# Side-chain replacements in a minibinder against bacterial ferredoxin

The target was a bacterial ferredoxin, a member of a family of small iron–sulfur electron carriers.

Target sequence: MPSITFVHPDGRAQRIDGGDGESAMQAATRHDVNGILAECGGNAMCATCHVYVDEDWLARLPAMGDDEDALLDGAAAERRANSRLSCQIKLAADLDGLVLNLPDRQL

Starting binder, 67 residues: NRRRLREVIRRIRISYRVFLRKVERLRAEIERNPGRSAADNVREFRQKLDGFLSFVRLQIREYLRNQ

The two are predicted to dock like this:
């Protein structure tokens, strides 16, 4: 089971176990991780599941699609080069240990 | 408050453009695959619409909360 570490804005790390094929957003919601709102339910209609991907993991993620790219410009927190929507990050064995930093707001 | 409203509208417009793209992709898929069930077509459209509308309601609530 791939693990994910969410780093909160205050520096606190929260590690959870995800399932294969589950998105990082789905795993966070299932474990009640604070800081991901996911208002559209992970359908790539909003940017309320915004995360900053840790530098060591960024290059391992698949390329961002056009919908995600567009939605990130509407994120409440500043869009950065390592911004992704966590609903678009599918967990798998090659992402075991993924580190995601939570923005300080989703609204 | 005009700046805040413009920002709300901007965010909604981004989500709306994405919604329209997803609907167009669904339309094209239906046209390519005439054997698709009507129930599946409606369900997929509704998922997209519900996601968009949920986001719009949230943006409106946040705008009104901060008045």
């Amino acid at each position: 089971m791939p693990s994910i570490t969410f780093v909160h804005p205050d520096g606190r790390a929260q590690r959870i176990d995800g399932g294969d094929g589950e998105s990082a957003m789905q795993a966070a919601t299932r474990h009640d991780v604070n800081g991901i709102l996911a208002e559209c339910g992970g359908n790539a209609m909003c940017a309320t599941c915004h995360v900053y991907v840790d530098e060591d993991w960024l290059a391992r993620l698949p390329a961002m699609g056009d919908d995600e790219d567009a939605l990130l410009d509407g994120a409440a927190a500043e869009r950065r080069a390592n911004s992704r929507l966590s609903c678009q990050i599918k967990l798998a064995a090659d992402l075991d240990g993924l580190v995601l930093n939570l923005p300080d707001r989703q609204l | 408050n005009r700046r805040r409203l413009r920002e709300v509208i901007r965010r909604i417009r981004i989500s709306y453009r994405v919604f329209l793209r997803k609907v167009e992709r669904l339309r094209a898929e239906i046209e390519r695959n005439p054997g698709r069930s009507a129930a599946d077509n409606v369900r997929e459209f509704r998922q997209k619409l519900d996601g968009f509308l949920s986001f719009v309601r949230l943006q409106i609530r946040e705008y009104l909360r901060n008045q």

The target site comprised a loop region (Leu37 to Thr48, including Met45), an acidic helical stretch (Asp66 to Gly74), and the loop residues Ala76, Arg105 and Leu107. The binder engaged it with two helices. No experiments were involved: all structures and binding effects were computational predictions. Each round modified the best design so far, the incumbent, and was compared with it.

## 1. V18R + E62K

Binder Val18, in helix 1, packed against target Asp67 and Leu71, and Glu62, in helix 2, against target Leu107. Checked in silico, the pair looked like a large downgrade and was dropped.

Arg18 formed a salt bridge with target Asp67, and Lys62 hydrogen-bonded to the backbone of target Asp73 and Ala75. The binder shifted, and its Arg10 and Ile14 lost target Asp73. Arginine may have been too long for the space valine occupied, although its effect was not isolated.

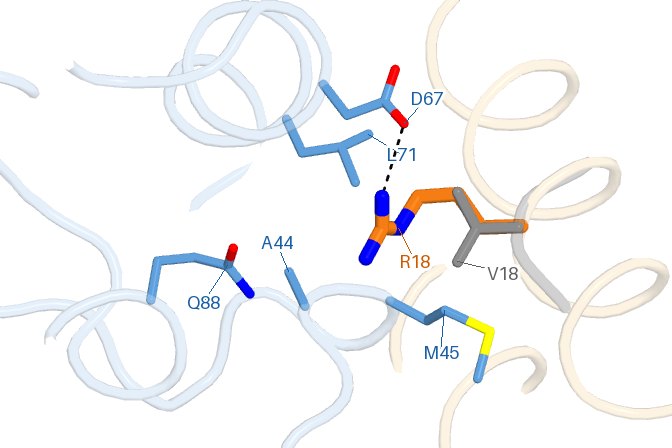
V18R near target Met45, Asp67 and Leu71, with the old binder laid onto the new pose (old side chain gray, new orange, target residues blue). Each close-up shows one of several predicted models, with close polar atoms joined by dashes; the discussion ignores those that don't recur across predictions.

## 2. G51V + E62M

In helix 2, binder Gly51 grazed target Cys40 and Met45, while Glu62 lay against target Leu107. Together the replacements likely disfavored complex formation, and the starting design was retained.

Val51 packed against target Cys40, Asn43 and Met45, and Met62 still met Leu107. Binder Phe52 gained contact with target Met45, but Lys48 lost it, and Ser54 no longer packed against target Glu39. A branched side chain may have crowded the loop.

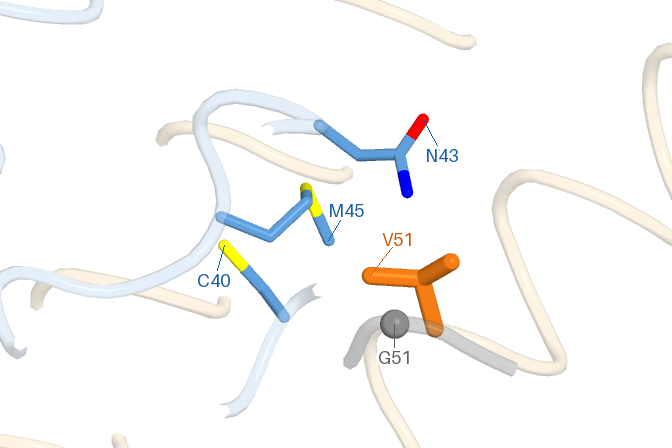
G51V beside target Cys40, Asn43 and Met45.

## 3. R10T + I14L

In helix 1, binder Arg10 hydrogen-bonded to the backbone of target Asp73, and Ile14 rested on target Leu71 and Asp73. The pair made predicted binding far weaker and was rejected.

Thr10 had no lasting contact, and Leu14 only brushed the target helix. Threonine presumably lacked the reach and leucine the shape to hold this stretch, though their shares of the loss were unresolved.

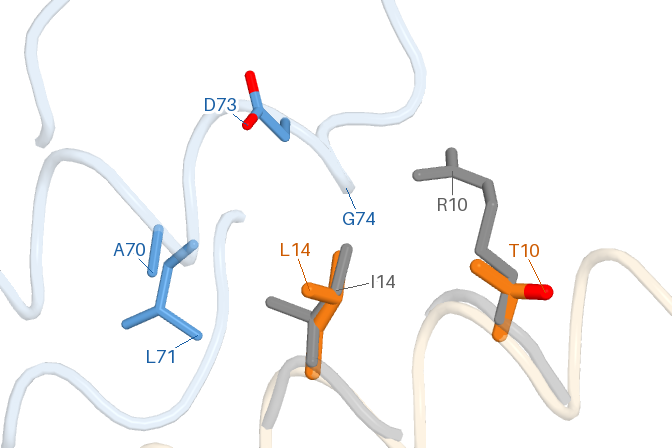
I14L and R10T with target Ala70, Leu71, Asp73 and Gly74.

## 4. R11Y

Binder Arg11, in helix 1, lay against target Gly74 and Ala76, near the like charge of target Arg105. With R11Y on the binder, computed binding was down against the incumbent, so arginine stayed.

Tyr11 touched only Gly74, and binder Lys48 lost target Met45. The packing available to a long, flexible arginine apparently outweighed any charge repulsion.

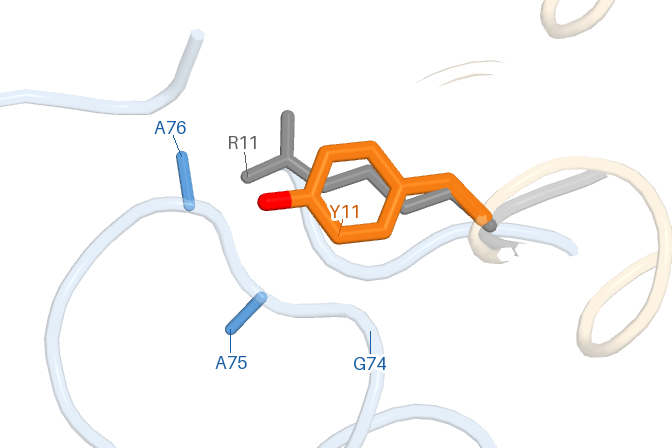
R11Y beside target Gly74, Ala75 and Ala76.

## 5. E62V

Binder Glu62 packed against target Leu107. For the E62V variant, the modelled interface bound about as well as before, and the incumbent stood.

Val62 made the same contact, suggesting that Leu107 needed some side-chain surface to rest against but no negative charge.

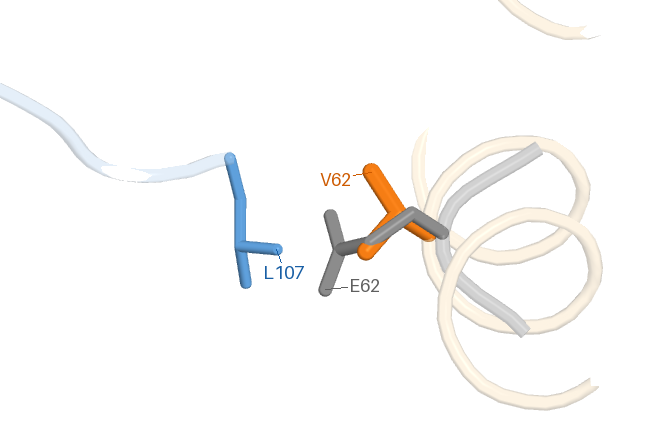
E62V beside target Leu107.

## 6. K22Q + G51A

Binder Lys22, in helix 1, touched target Ala44 and Met45 and formed a salt bridge with Asp67; binder Gly51 scarcely reached the loop. The variant's predicted affinity rose above the incumbent's, and both replacements were carried forward.

Gln22 hydrogen-bonded to target Asp67 and the backbone of Asn43 and Ala44. Ala51 fitted against target Cys40, Asn43 and Met45, and binder Phe52 also reached Met45. An amide, which both donates and accepts hydrogen bonds, may have suited the exposed backbone, while a methyl group plausibly filled a small gap.

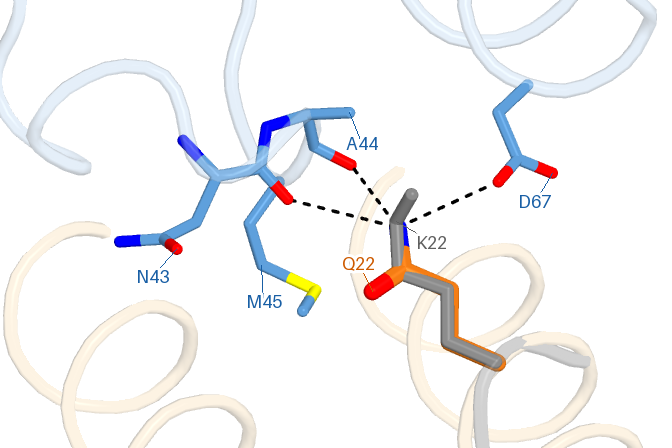
K22Q with target Asn43, Ala44, Met45 and Asp67.

## 7. Q22K + L58S

Binder Gln22 linked the target loop to Asp67, and Leu58, in helix 2, contacted target Glu39 and Leu107. In silico, the combination looked like a downgrade and was discarded.

Lys22 regained its salt bridge but gave up the backbone hydrogen bonds. Ser58 did not reach Leu107, and binder Ser54 lost contacts with target Glu39. A new salt bridge from binder Arg61 to Glu39 seemingly could not compensate.

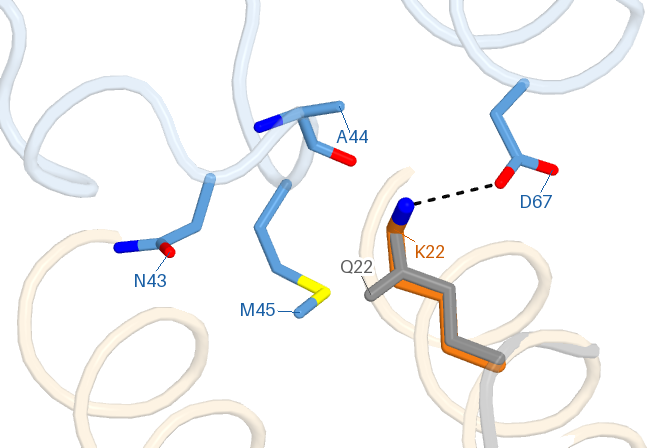
Q22K with target Asn43, Ala44, Met45 and Asp67.

## 8. R21K + F55M

Binder Arg21, in helix 1, hydrogen-bonded to the backbone of target Asp66 and paired with Asp67. Phe55, in helix 2, lay against target Cys46. The replacements likely left complex formation essentially unaffected and were not kept.

Met55 preserved the Cys46 contact, whereas Lys21 had no stable partner. The contacts did not explain why that loss cost so little, though binder Arg25 also paired with Asp67 and may have sufficed.

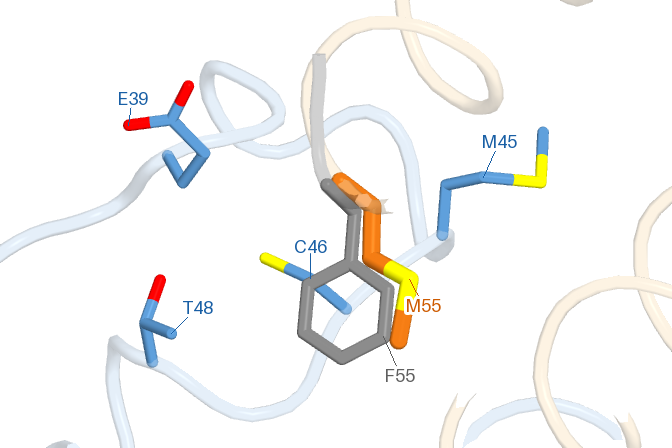
F55M among target Glu39, Met45, Cys46 and Thr48.

## 9. F55Y

The ring of binder Phe55 rested on target Cys46. F55Y made predicted binding stronger, and the variant became the incumbent.

Tyr55 kept that contact without a new hydrogen bond to the target, and binder Arg11 lost target Ala76. The contacts therefore did not account for the gain; the hydroxyl perhaps suited partly polar surroundings.

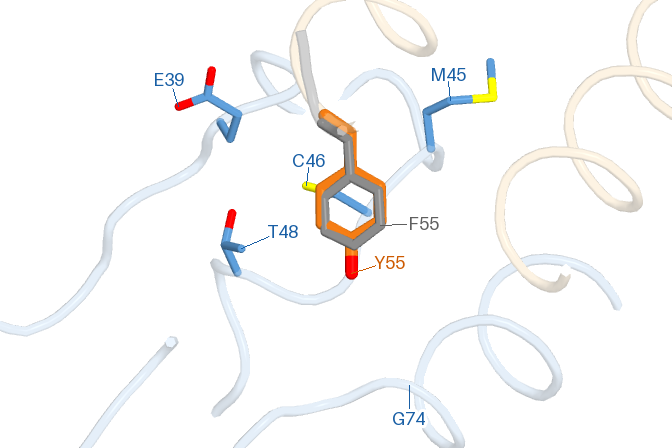
F55Y among target Glu39, Met45, Cys46, Thr48 and Gly74.

## 10. R11H + Y55V

Binder Arg11 packed against target Gly74 and hydrogen-bonded to its backbone, while Tyr55 covered target Cys46. With both replacements, computed binding was down, leaving the incumbent in place.

His11 preserved the Gly74 interactions and Val55 touched target Met45 and Cys46, but binder Ala51 lost target Cys40. The smaller side chains may have buried less surface despite similar contacts.

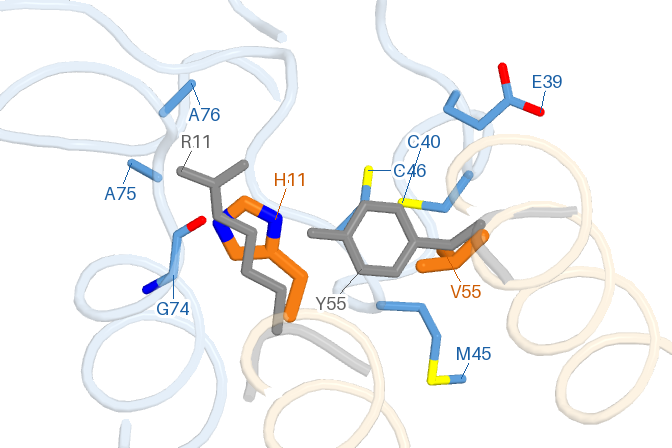
Y55V and R11H with target Cys40, Met45, Cys46 and Gly74.

## 11. Q22K + K48L

Binder Gln22 hydrogen-bonded to target Asn43, Ala44 and Asp67, and Lys48, in helix 2, lay along target Met45. For this variant, the modelled interface bound worse, and neither replacement was retained.

Leu48 still met Met45, while Lys22 again traded hydrogen bonds for packing and a salt bridge. Together with rounds 6 and 7, this suggested a preference for glutamine, although position 22 was never changed alone.

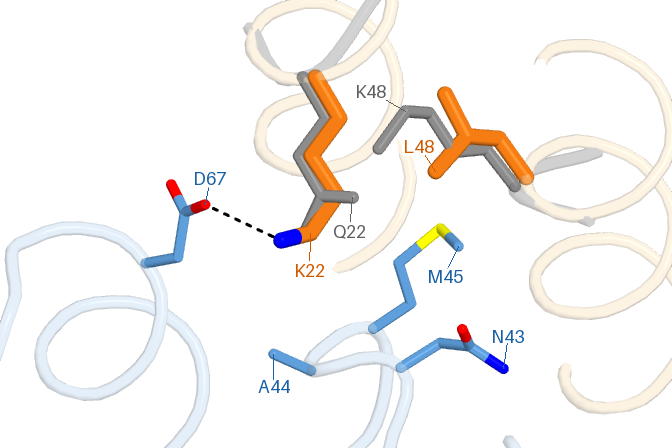
Q22K and K48L with target Asn43, Ala44, Met45 and Asp67.

## 12. A51S

Binder Ala51 sat against target Cys40, Asn43 and Met45. The A51S variant's predicted affinity stayed roughly level with the incumbent's, and alanine remained.

Ser51 hydrogen-bonded to Asn43 and the Cys40 backbone while still touching Met45. The new bonds may only have repaid the cost of stripping water from the hydroxyl.

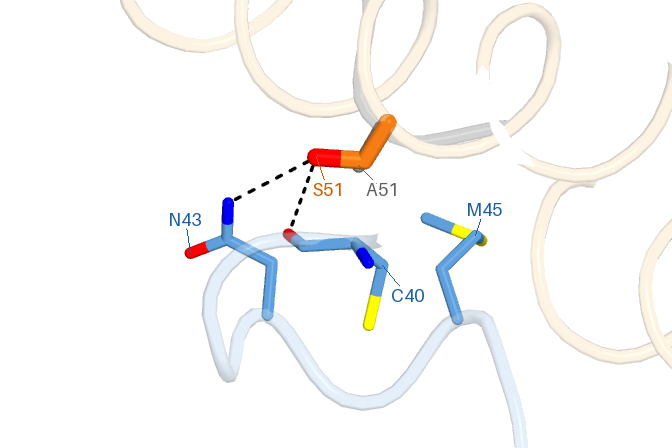
A51S beside target Cys40, Asn43 and Met45.

## 13. S15L + Q47N

Binder Ser15, in helix 1, hydrogen-bonded to the backbone of target Met45. Gln47, in helix 2, both touched and hydrogen-bonded to target Asn43. Evaluated in silico, the pair appeared to be a downgrade and was set aside.

Leu15 packed against Met45 without the hydrogen bond, Asn47 made no consistent contact, and binder Ala51 lost target Asn43. Added packing by binder Arg21 and Tyr55 apparently did not make up for the polar links to the loop.

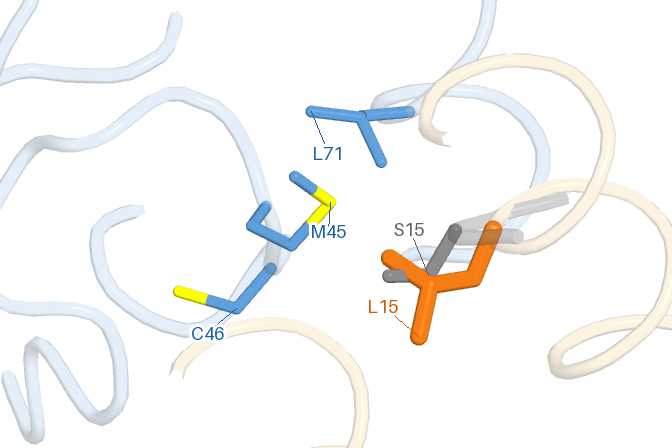
S15L beside target Met45, Cys46 and Leu71.

## 14. R4L + E62H

Binder Arg4, in helix 1, had no persistent target contact, and Glu62 adjoined target Leu107. The replacements likely favored complex formation, and both entered the incumbent.

Leu4 also stayed off the target, and His62 kept Leu107. Binder Arg11 regained target Ala76 but lost its hydrogen bond to Gly74. These changes offered no clear explanation, and neither replacement could be credited separately.

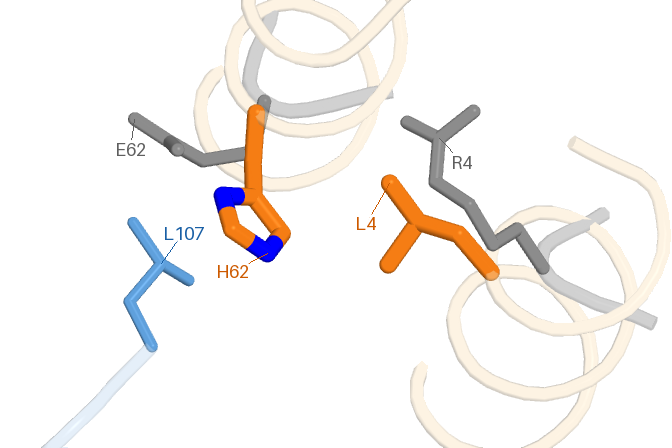
E62H and R4L, shown with target Leu107.

## 15. R11G + Y55W

Binder Arg11 contacted target Gly74 and Ala76, and Tyr55 contacted target Cys46. The pair weakened predicted binding and was not adopted.

Trp55 spread across target Glu39, Cys46, Thr48 and Leu107, but Gly11 lost hold of the target. Removing arginine, and perhaps loosening the helix with glycine, could have caused the decline, so tryptophan's own effect remained unknown.

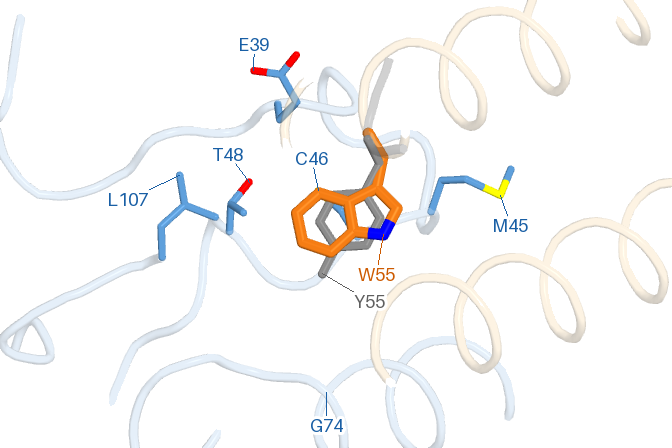
Y55W among target Glu39, Cys46, Thr48 and Leu107.

## 16. S15D + A51L

Binder Ser15 hydrogen-bonded to the backbone of target Met45, and Ala51 nestled against target Cys40, Asn43 and Met45. With these replacements, computed binding fell below that of the incumbent, which was kept.

Asp15 only skimmed the target. Leu51 retained alanine's partners, but binder Gln47 lost target Asn43 and Ile14 lost target Leu71. A charged aspartate cannot donate a hydrogen bond as serine does, and leucine, like valine earlier, may have been too bulky.

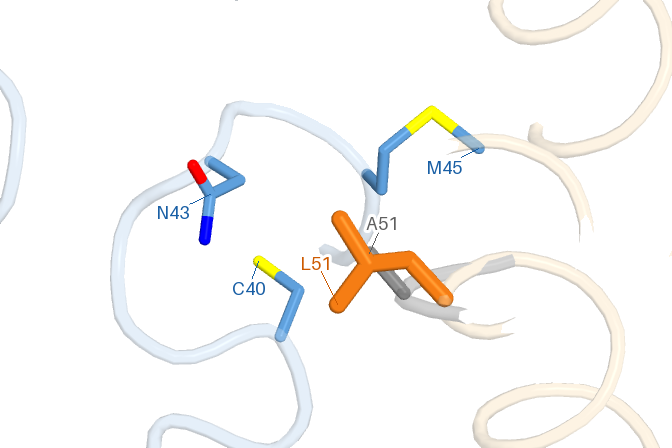
A51L beside target Cys40, Asn43 and Met45.

## 17. R11L + Q47H

Binder Arg11 lay across target Gly74 and Ala76, while Gln47 engaged target Asn43. For this variant, the interface was predicted to bind worse, and the incumbent was unchanged.

Leu11 reached only Gly74, and His47 found no regular partner. Both positions seemed to benefit from the reach of their original side chains, consistent with earlier rounds.

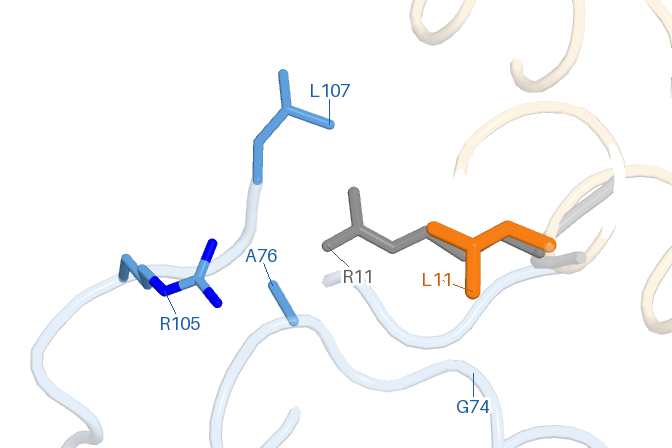
R11L with target Gly74, Ala76, Arg105 and Leu107.

## 18. V18N

Binder Val18 packed against target Asp67 and Leu71. The V18N variant's expected affinity sank below the incumbent's, so valine was retained.

Asn18 kept those partners and added hydrogen bonds to the backbone of target Ala44 and Asp67. Binder Gln22 gained contact with target Met45 as Phe52 lost it. Burying a polar group beside Leu71 probably cost more than the bonds returned, and polarity may also have counted against arginine in round 1.

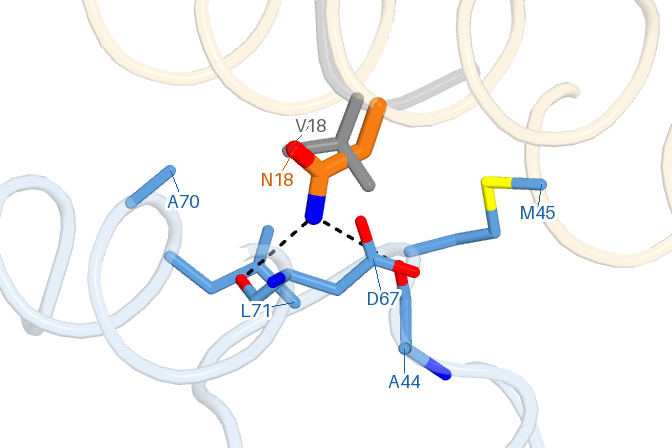
V18N among target Ala44, Met45, Asp67, Ala70 and Leu71.

## 19. F19V + Y55G

Binder Phe19, in helix 1, rested on target Met45, and Tyr55 on target Cys46. The combination likely disfavored complex formation and was dropped.

Val19 still touched Met45, but Gly55 lost Cys46 and merely grazed target Glu39. Binder Ser15 and Lys48 lost their Met45 contacts. Removing both rings presumably left the loop poorly covered, despite new hydrogen bonds from binder Arg11 and Ser54 to the target backbone.

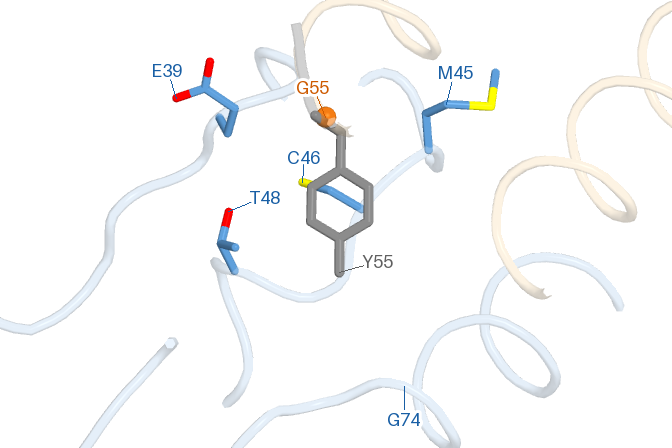
Y55G among target Glu39, Met45, Cys46, Thr48 and Gly74.

## Final design and target preferences

The best design was that of round 14, carrying R4L + K22Q + G51A + F55Y + E62H. It was predicted to bind far better than the start, and its interface was modelled with confidence.

Final sequence: NRRLLREVIRRIRISYRVFLRQVERLRAEIERNPGRSAADNVREFRQKLDAFLSYVRLQIRHYLRNQ

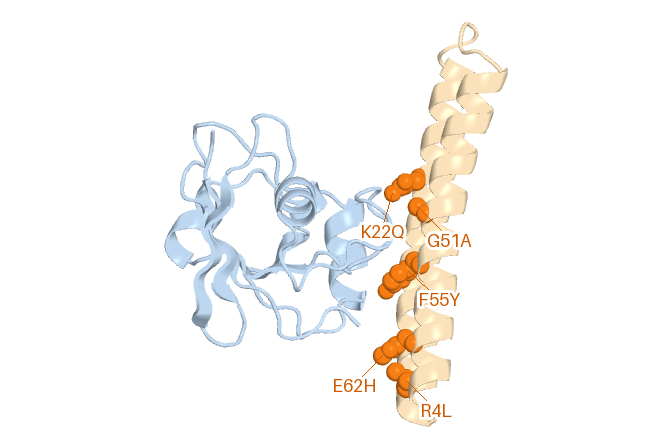
The final complex, with the target pale blue, the binder pale orange and side chains that differ from the start as orange spheres.

Along the target helix, the predictions favored compact, branched hydrophobic residues at binder positions 14 and 18 (isoleucine and valine), against target Leu71. Long arginines were preferred at 10 and 11, facing target Asp73 to Ala76. Binder Arg21 and Arg25 complemented target Asp67, although Arg21 appeared replaceable.

At the target loop, they favored neutral hydrogen-bonding side chains of suitable length: binder Ser15, Gln22 and Gln47. Binder Phe19, Lys48 and Phe52 surrounded target Met45, with alanine or serine fitting at position 51. Tyrosine was preferred to phenylalanine at 55, over target Cys46. Binder Leu58 and His62 covered target Leu107, with position 62 tolerating some variety.

The predictions disfavored polar residues at binder position 18 and replacement of Arg11. On the evidence of paired replacements only, they also disfavored bulk at 51, lysine at 22 and small residues at 55 or 58. Added hydrogen bonds or salt bridges did not reliably improve predicted binding, particularly where existing contacts were lost.